The HPr domain-containing protein from Paenibacillus presents a binder with a mixed chemical problem. Its site is a patch of helices and loops in which hydrophobic side chains lie beside hydroxyl groups, backbone amides and positive charges. A partner has to cover the greasy parts without stranding the polar ones.

The target sequence is: MEKTFTVTNEDGFHARPATALVNTAKKFNADVSLAYNGKTVSMKSFLGVVKLGIQKGAVITFIAEGEQAAEAIEGLSETMTKEGLGE

The starting binder, a 63-residue miniprotein, is: MSEKELEKKLKKLAREHTKDKSLREYMVKVAMQYFDFFAHLDDDELKDAFNLVADEVLAEANN

Predicted complex (target, then binder):
């Protein structure tokens, strides 16, 4: 299951929003990945996410598989909105 | 905050995660590679972000 966002905030995935998204992903019994610019990392790996260097204008895709895949995608979507990161 | 201030705070936080000095030094080293990423955080935000770094380091050490 997957959902695509465009990052719209000026600072991109700065430390606070990256932390919030990783913590959200860790709550669910699902394999959660982040795809960007031909690279895919675990959304549960803070360092993996930070290394992508996601900035304003980035098109990213969350990919979730497993028992709570739909819940993980919904939770990540809510966090993206709450942190003002994108749509 | 300065590199000196950030490093001091990270060393203090690392002591809460492990008694292994080599792992603490590595945790701090990894986080300092991302100085600009961490330098603007307040203490609560810094603790939360560093806990994620520390957890990843410890998971690697146990594998």
């Amino acid at each position: 299951m997957e959902k695509t966002f465009t990052v719209t905030n000026e600072d991109g995935f700065h430390a606070r929003p990256a932390t919030a998204l990783v913590n959200t992903a860790k709550k669910f019994n699902a394999d959660v990945s982040l795809a960007y610019n031909g690279k895919t990392v675990s959304m549960k790996s803070f360092l993996g996410v930070v290394k992508l260097g996601i900035q304003k204008g980035a098109v990213i895709t969350f990919i979730a598989e497993g028992e709570q895949a739909a819940e993980a995608i919904e939770g990540l979507s809510e966090t993206m909105t709450k942190e003002g990161l994108g749509e | 905050m300065s590199e000196k201030e950030l490093e001091k705070k990270l060393k203090k936080l690392a002591r809460e995660h492990t008694k292994d000095k080599s792992l603490r030094e590595y945790m701090v080293k990894v986080a300092m590679q991302y100085f600009d990423f961490f330098a603007h955080l307040d203490d609560d935000e810094l603790k939360d972000a560093f806990n994620l770094v520390a957890d990843e380091v410890l998971a690697e050490a146990n594998n």

Every structure and every effect on binding described here is a plausible estimate from computation, and none has been measured.

At the start, the binder's second helix lays Val30, Tyr34, Phe37 and Phe38 across target His14, Ala15, Phe46, Leu47 and Val50. Its third helix supplies Glu45, Leu52, Val53 and Glu56. Each variant makes its swaps in the reference, the best binder so far, and is compared with it.

The first variant combines L41W and E56D. Loop residue Leu41 rests on target Ala15, while Glu56 lies against target Ser45, Phe46 and Leu47, hydrogen-bonding to the serine and to the backbone of the other two. The modelled interaction is essentially unchanged, and the reference stays. Trp41 adds contact with target Arg16. Asp56 keeps the backbone bonds but gives up the serine bond and the packing on Phe46, so gains and losses may cancel.

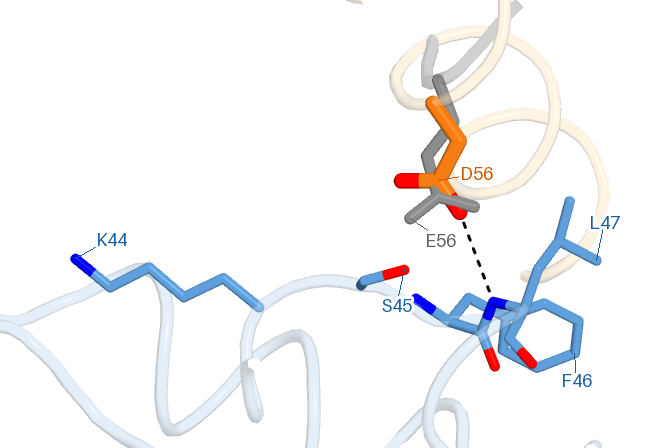
E56D beside target Ser45, Phe46 and Leu47, with the old side chain gray, the new one orange and target residues blue. Dashes in these pictures mark polar contacts in a single prediction; a bond that most other predictions lack is treated as absent in the text.

L41K comes with L52F. Leu41 touches target Ala15, and Leu52 nestles among target Thr19, Val22, Lys26 and Phe46. The modelled interface deteriorates, and no reliable pose emerges. A ring may be too bulky for the leucine's niche, or the lysine may sit badly near target Arg16.

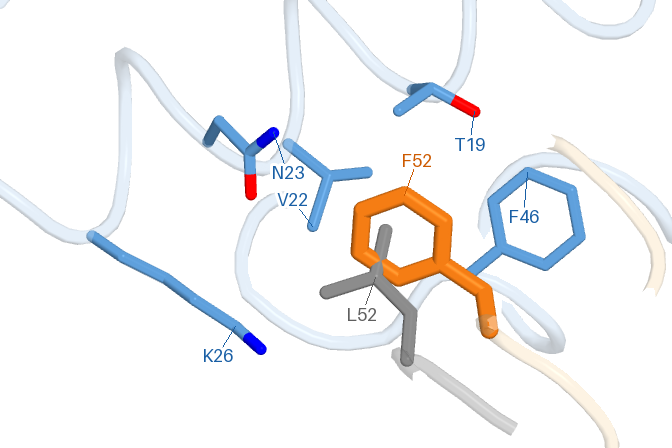
L52F with target Thr19, Val22, Lys26 and Phe46.

L41F, L52I and V53E alter the same two leucines along with Val53, which leans on target Phe46. Here the modelled interaction gets weaker, leaving the binder's placement uncertain. Putting a carboxylate against an aromatic face is a plausible cost, though the three swaps cannot be separated.

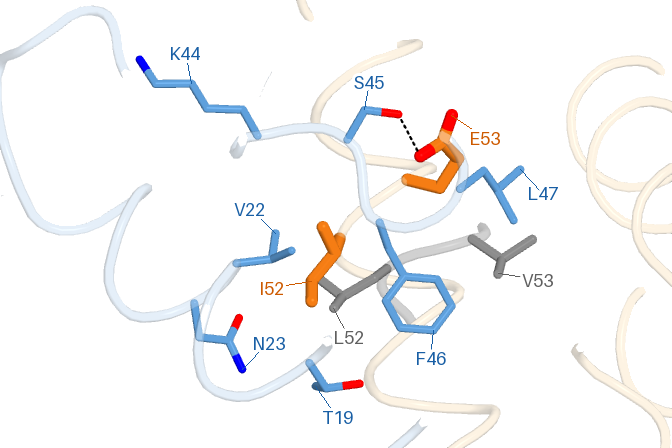
L52I and V53E near target Thr19, Val22, Phe46 and Leu47.

A49S is paired with E56D. Ala49 only grazes target Thr19 and Phe46, and Glu56 bonds to target Ser45 and the adjoining backbone. The modelled interface improves, and both swaps enter the reference. Ser49 forms a hydrogen bond to Thr19, while Asp56 retains the backbone bonds. Because E56D also appeared in a neutral variant, the new hydroxyl is the likelier source of the gain, although it is not tested alone.

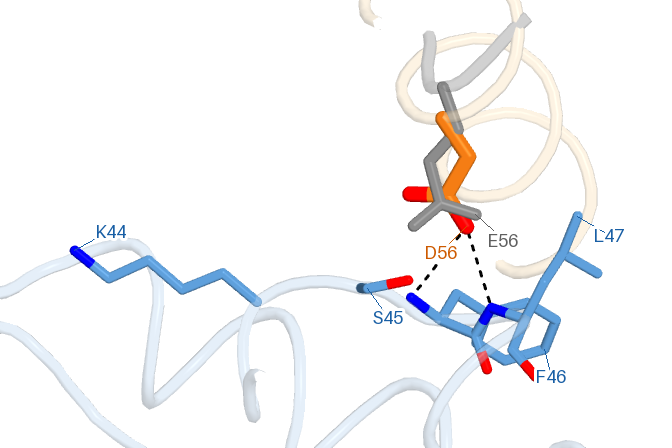
E56D with target Lys44, Ser45, Phe46 and Leu47.

F38N and L52I replace two binder residues that pack against target Phe46, with Leu52 now also reaching target Asn23. The modelled interaction becomes much weaker, and there is no dependable pose to inspect. Asparagine removes an aromatic surface and isoleucine branches closer to the backbone, either of which could spoil the fit around Phe46.

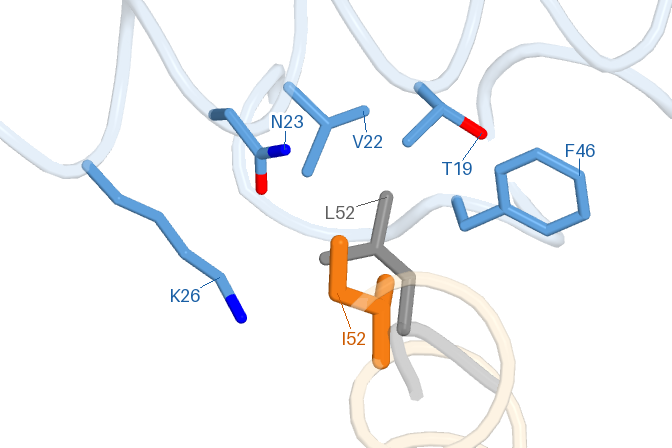
L52I among target Thr19, Val22, Asn23, Lys26 and Phe46.

The next variant carries F37H and N51S. Phe37 covers target His14, Ala15 and Val50, whereas Asn51 has no lasting contact. The modelled interface improves greatly, making this the reference. His37 preserves the packing and adds a hydrogen bond to the backbone of Ala15, probably satisfying a polar group that a phenyl ring cannot. Ser51 stays clear of the target. Elsewhere, binder Phe38 gains target Ala15, and binder Asp56 bonds to target Ser45.

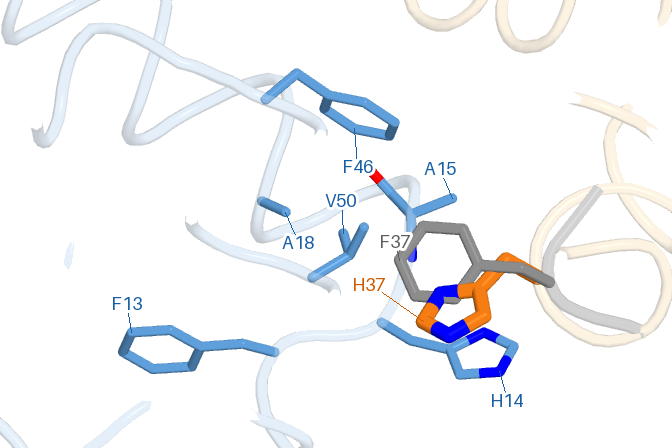
F37H beside target His14, Ala15, Phe46 and Val50.

H37N and E45W change that histidine, bonded to target Ala15, and the glutamate that forms a salt bridge with target Arg16. A large deterioration of the modelled interface follows. Asn37 has no stable contact, and Trp45 lies on Ala15 and Arg16 without pairing the charge. Binder Tyr34 and Phe38 also lose packing, which suggests a wider disturbance that new contacts from binder Phe35 and Asp48 do not repair.

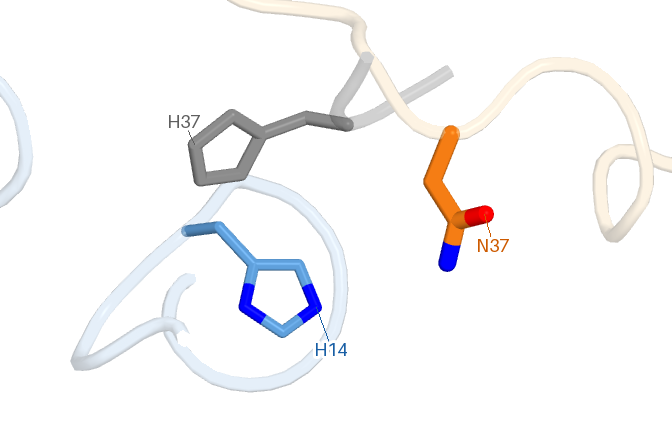
H37N near target His14, with the old binder laid onto the new pose.

In the variant with D48N and V53W, the outgoing Asp48 brushes target Thr19 and Val53 sits on target Phe46 and Leu47. The modelled interaction is far weaker. The new side chains keep the same neighbours, but binder Val30 leaves Leu47, and binder Asp55 loses a salt bridge with target Lys26. The large indole may prop the surfaces apart.

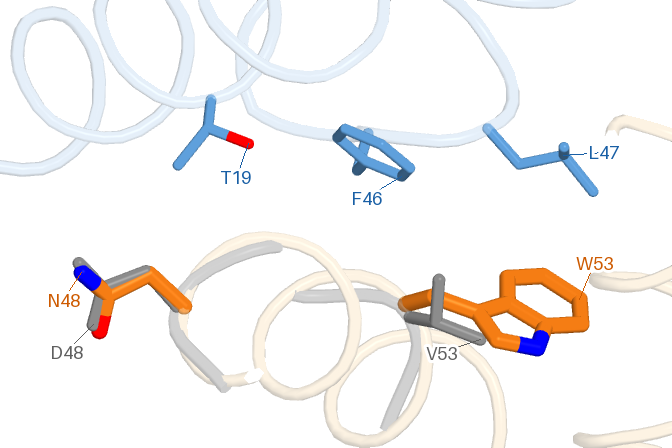
V53W and D48N with target Thr19, Phe46 and Leu47.

F38L, L41I and S49G act on Phe38, packed against target Ala15 and Phe46; Leu41, now at the fringe of target Ala15 and Arg16; and Ser49, bonded to target Thr19. The modelled interface deteriorates sharply. All three replacements make only glancing contact, and binder His37 loses its hold on target His14 and Ala15. Binder Phe35 takes up the contacts of Phe38, apparently a poor substitute.

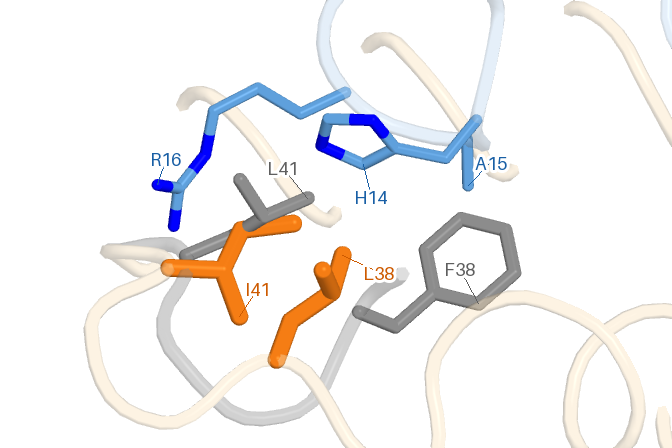
F38L and L41I near target His14, Ala15 and Arg16, with the old binder laid onto the new pose.

F38I and V53A both trim side chains that touch target Phe46. With them the modelled interaction gets much weaker. Ala53 still meets target Phe46 and Leu47, but Ile38 reaches only target Ala15, and binder His37 loses its backbone bond. Thinner packing around Phe46 may unsettle the neighbouring contacts.

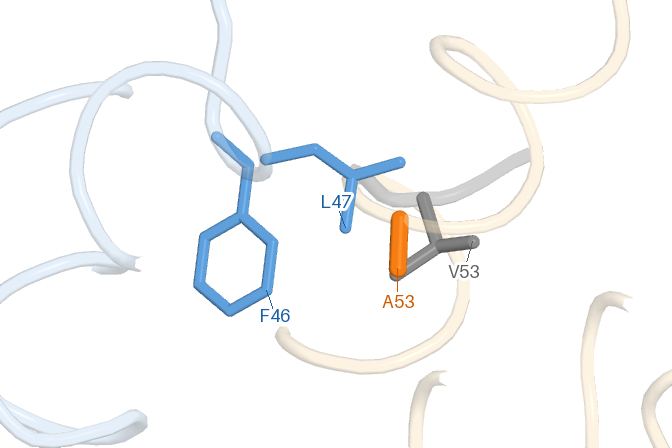
V53A against target Phe46 and Leu47.

D36T, H37L and S49Q replace Asp36, which has no regular partner, and the residues bonded to target Ala15 and Thr19. The modelled interface suffers a large deterioration, with no trustworthy pose. Leucine's side chain cannot hydrogen-bond, and glutamine may be too long for the serine's place.

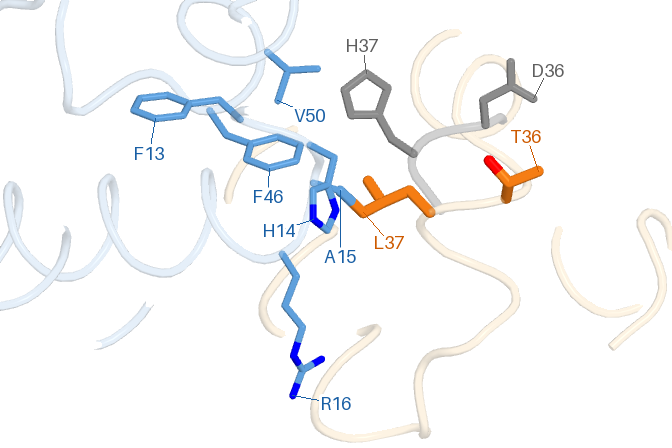
H37L and D36T near target His14, Ala15, Arg16 and Val50.

Y34V, H37N and H40G come together. Tyr34 spreads over target Leu47, Val50 and Lys51, His37 bonds to target Ala15, and His40 makes no consistent contact. The modelled interaction gets weaker. This time Asn37 reproduces the histidine's contacts, and the Gly40 backbone bonds to target Arg16. Val34 retains only Val50, so the lost coverage is the likeliest cost.

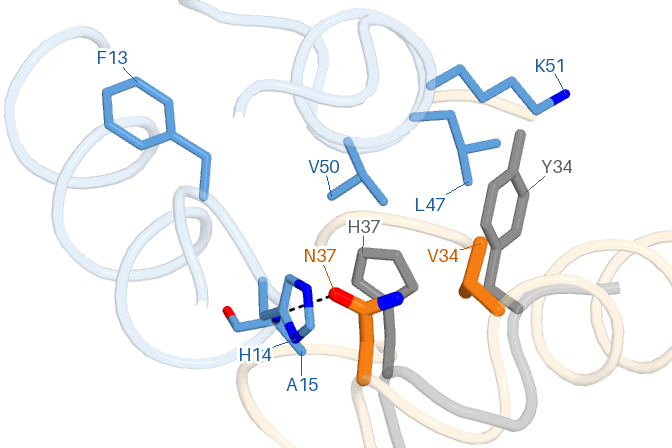
H37N and Y34V with target His14, Ala15, Leu47, Val50 and Lys51.

F38L, S49I and L52Y involve the ring on target Ala15 and Phe46, the hydroxyl on target Thr19, and the leucine between target Val22 and Phe46. The modelled interface deteriorates heavily, and the binder finds no convincing position. Lost aromatic contact, a missing hydrogen bond and crowding could each contribute.

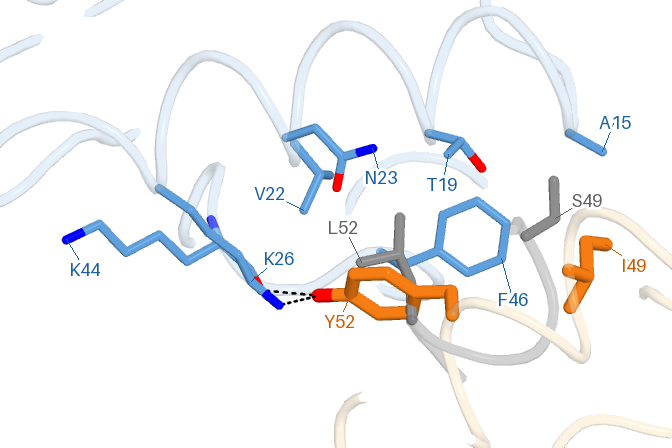
L52Y and S49I near target Thr19, Val22, Lys26 and Phe46.

D48E and S49N enlarge two residues facing target Thr19, which Asp48 skims and Ser49 hydrogen-bonds. The result is a much weaker modelled interaction. Asn49 presses on Thr19 without the bond, and Glu48 just reaches target Asn23. The pose shifts, and binder His37 loses its bond to target Ala15. Polarity alone seems insufficient at position 49, where size probably matters too.

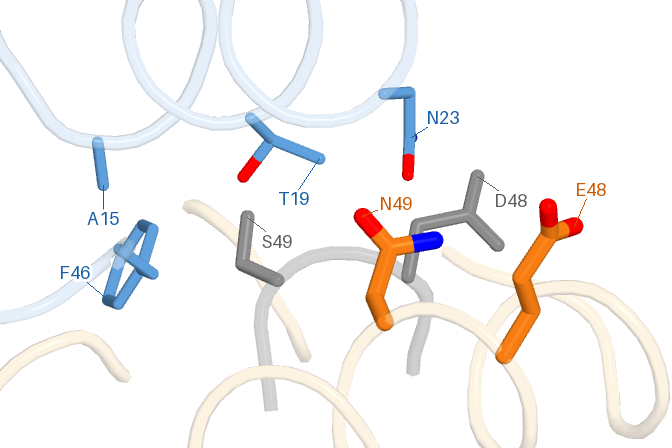
S49N and D48E beside target Thr19, Asn23 and Phe46.

L41A accompanies L52F. Leu41 lightly touches target Ala15 and Arg16, while Leu52 fills the space from target Thr19 to Phe46. The modelled interface deteriorates markedly, and no clear pose is found. Every replacement of Leu52 has ended without one, which hints at a close shape requirement, though each came with other swaps.

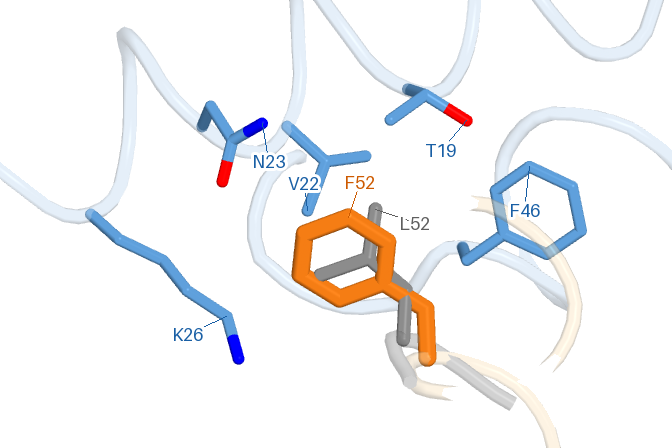
L52F facing target Thr19, Val22, Asn23, Lys26 and Phe46.

Y34F, F38Y and E45T remove a hydroxyl from the ring on target Leu47, Val50 and Lys51, add one to the ring on target Ala15 and Phe46, and replace the partner of target Arg16. The modelled interaction weakens greatly. Phe34 keeps only Val50, Tyr38 keeps only Ala15, and Thr45 forms no salt bridge. The rings may not be interchangeable, but the lost charge pair could matter as much.

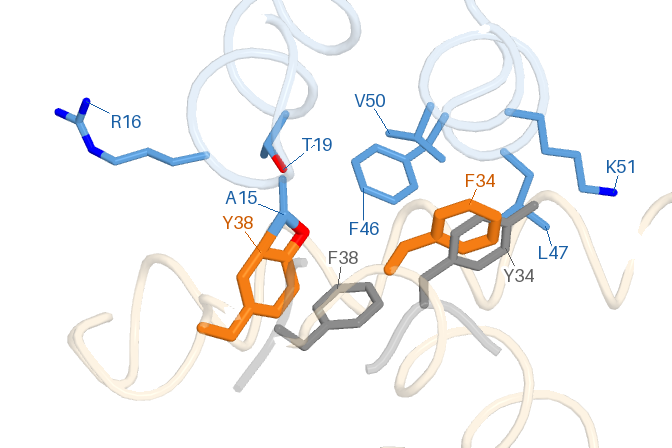
Y34F and F38Y with target Ala15, Phe46, Leu47, Val50 and Lys51.

E45R, V53A and D56E change the partner of target Arg16, the valine on target Phe46 and Leu47, and the aspartate bonded to target Ser45 and the nearby backbone. Again the modelled interface deteriorates steeply. Glu56 keeps those bonds and Ala53 keeps its neighbours, but Arg45 brings a positive charge close to Arg16. Repulsion is a likely cause, along with reduced packing by binder Phe38 and Leu52.

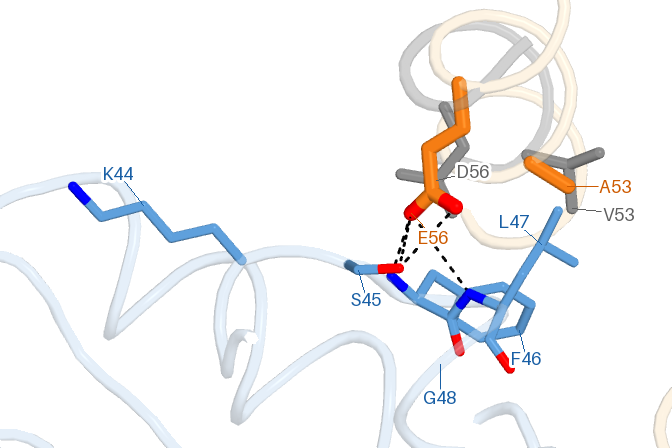
D56E and V53A beside target Ser45, Phe46 and Leu47.

Y26R, H37Q and D48A replace Tyr26, which makes no persistent contact; His37, on target His14, Ala15 and Val50; and Asp48, at the edge of target Thr19. The modelled interaction gets stronger, and all three swaps are carried forward. Gln37 packs only on His14 but keeps the bond to the Ala15 backbone, suggesting that a ring is dispensable here. Arg26 and Ala48 add no contacts, while binder Leu41 gains target Arg16 and binder Tyr34 loses target Leu47. These changes do not clearly explain the gain.

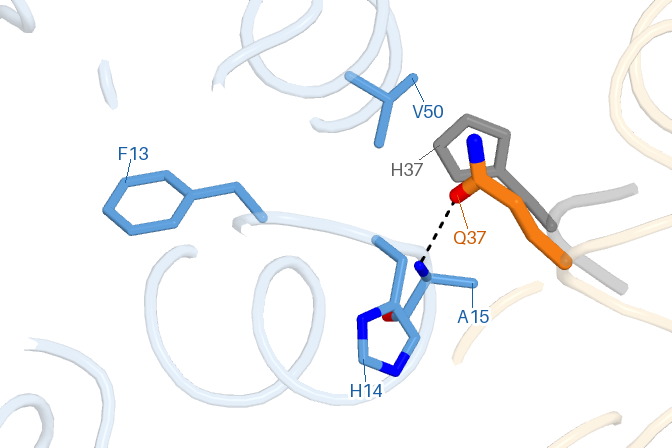
H37Q with target His14, Ala15 and Val50.

H17Q, S22R and L58I alter one residue in each binder helix, none in sustained contact with the target. The modelled interface improves, and this variant becomes the reference. The new side chains also stay off the target, so direct contacts offer no explanation.

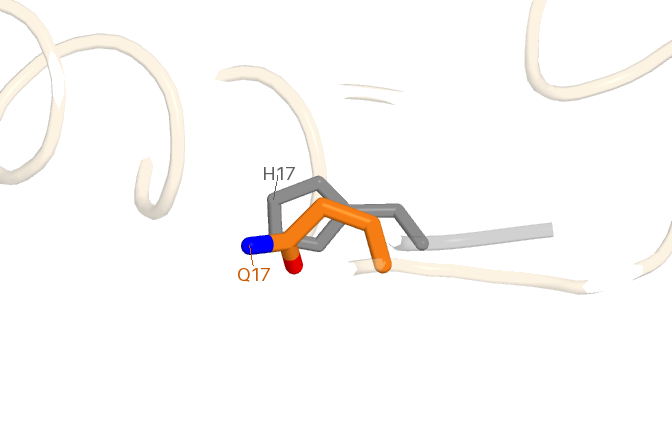
H17Q, with no target residue close enough to be drawn.

That variant is the best overall, with a confidently predicted interface and a far stronger modelled interaction than the start. It carries H17Q, S22R, Y26R, F37Q, D48A, A49S, N51S, E56D and L58I.

Its sequence is: MSEKELEKKLKKLAREQTKDKRLRERMVKVAMQYFDQFAHLDDDELKASFSLVADDVIAEANN

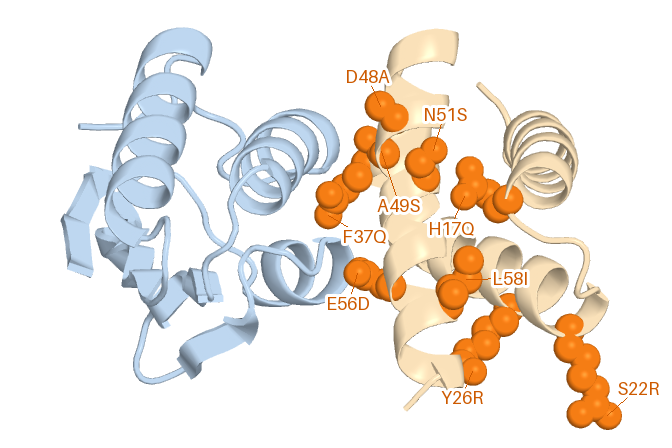
The whole final complex, with the target pale blue, the binder pale orange and the side chains that differ from the start as orange spheres.

For this target, the predictions favor a closely fitted hydrophobic centre. Binder Phe38, Leu52 and Val53 surround target Phe46, and binder Val30 and Tyr34 extend the cover over target Leu47 and Val50. Around this centre, they favor a polar partner for each polar feature: glutamine or histidine at binder position 37 for the target Ala15 backbone, a small serine at 49 for target Thr19, and aspartate or glutamate at 56 for the backbone of target Phe46 and Leu47. Binder Glu45 and Asp55 balance target Arg16 and Lys26.

The predictions argue against reshaping Phe38 or Leu52, shrinking Tyr34, resizing or charging Val53, going larger than serine at 49, and removing or reversing the negative charge at 45. Since the swaps always come in groups, these preferences rest on recurring patterns and modelled contacts, and no single swap is proven responsible.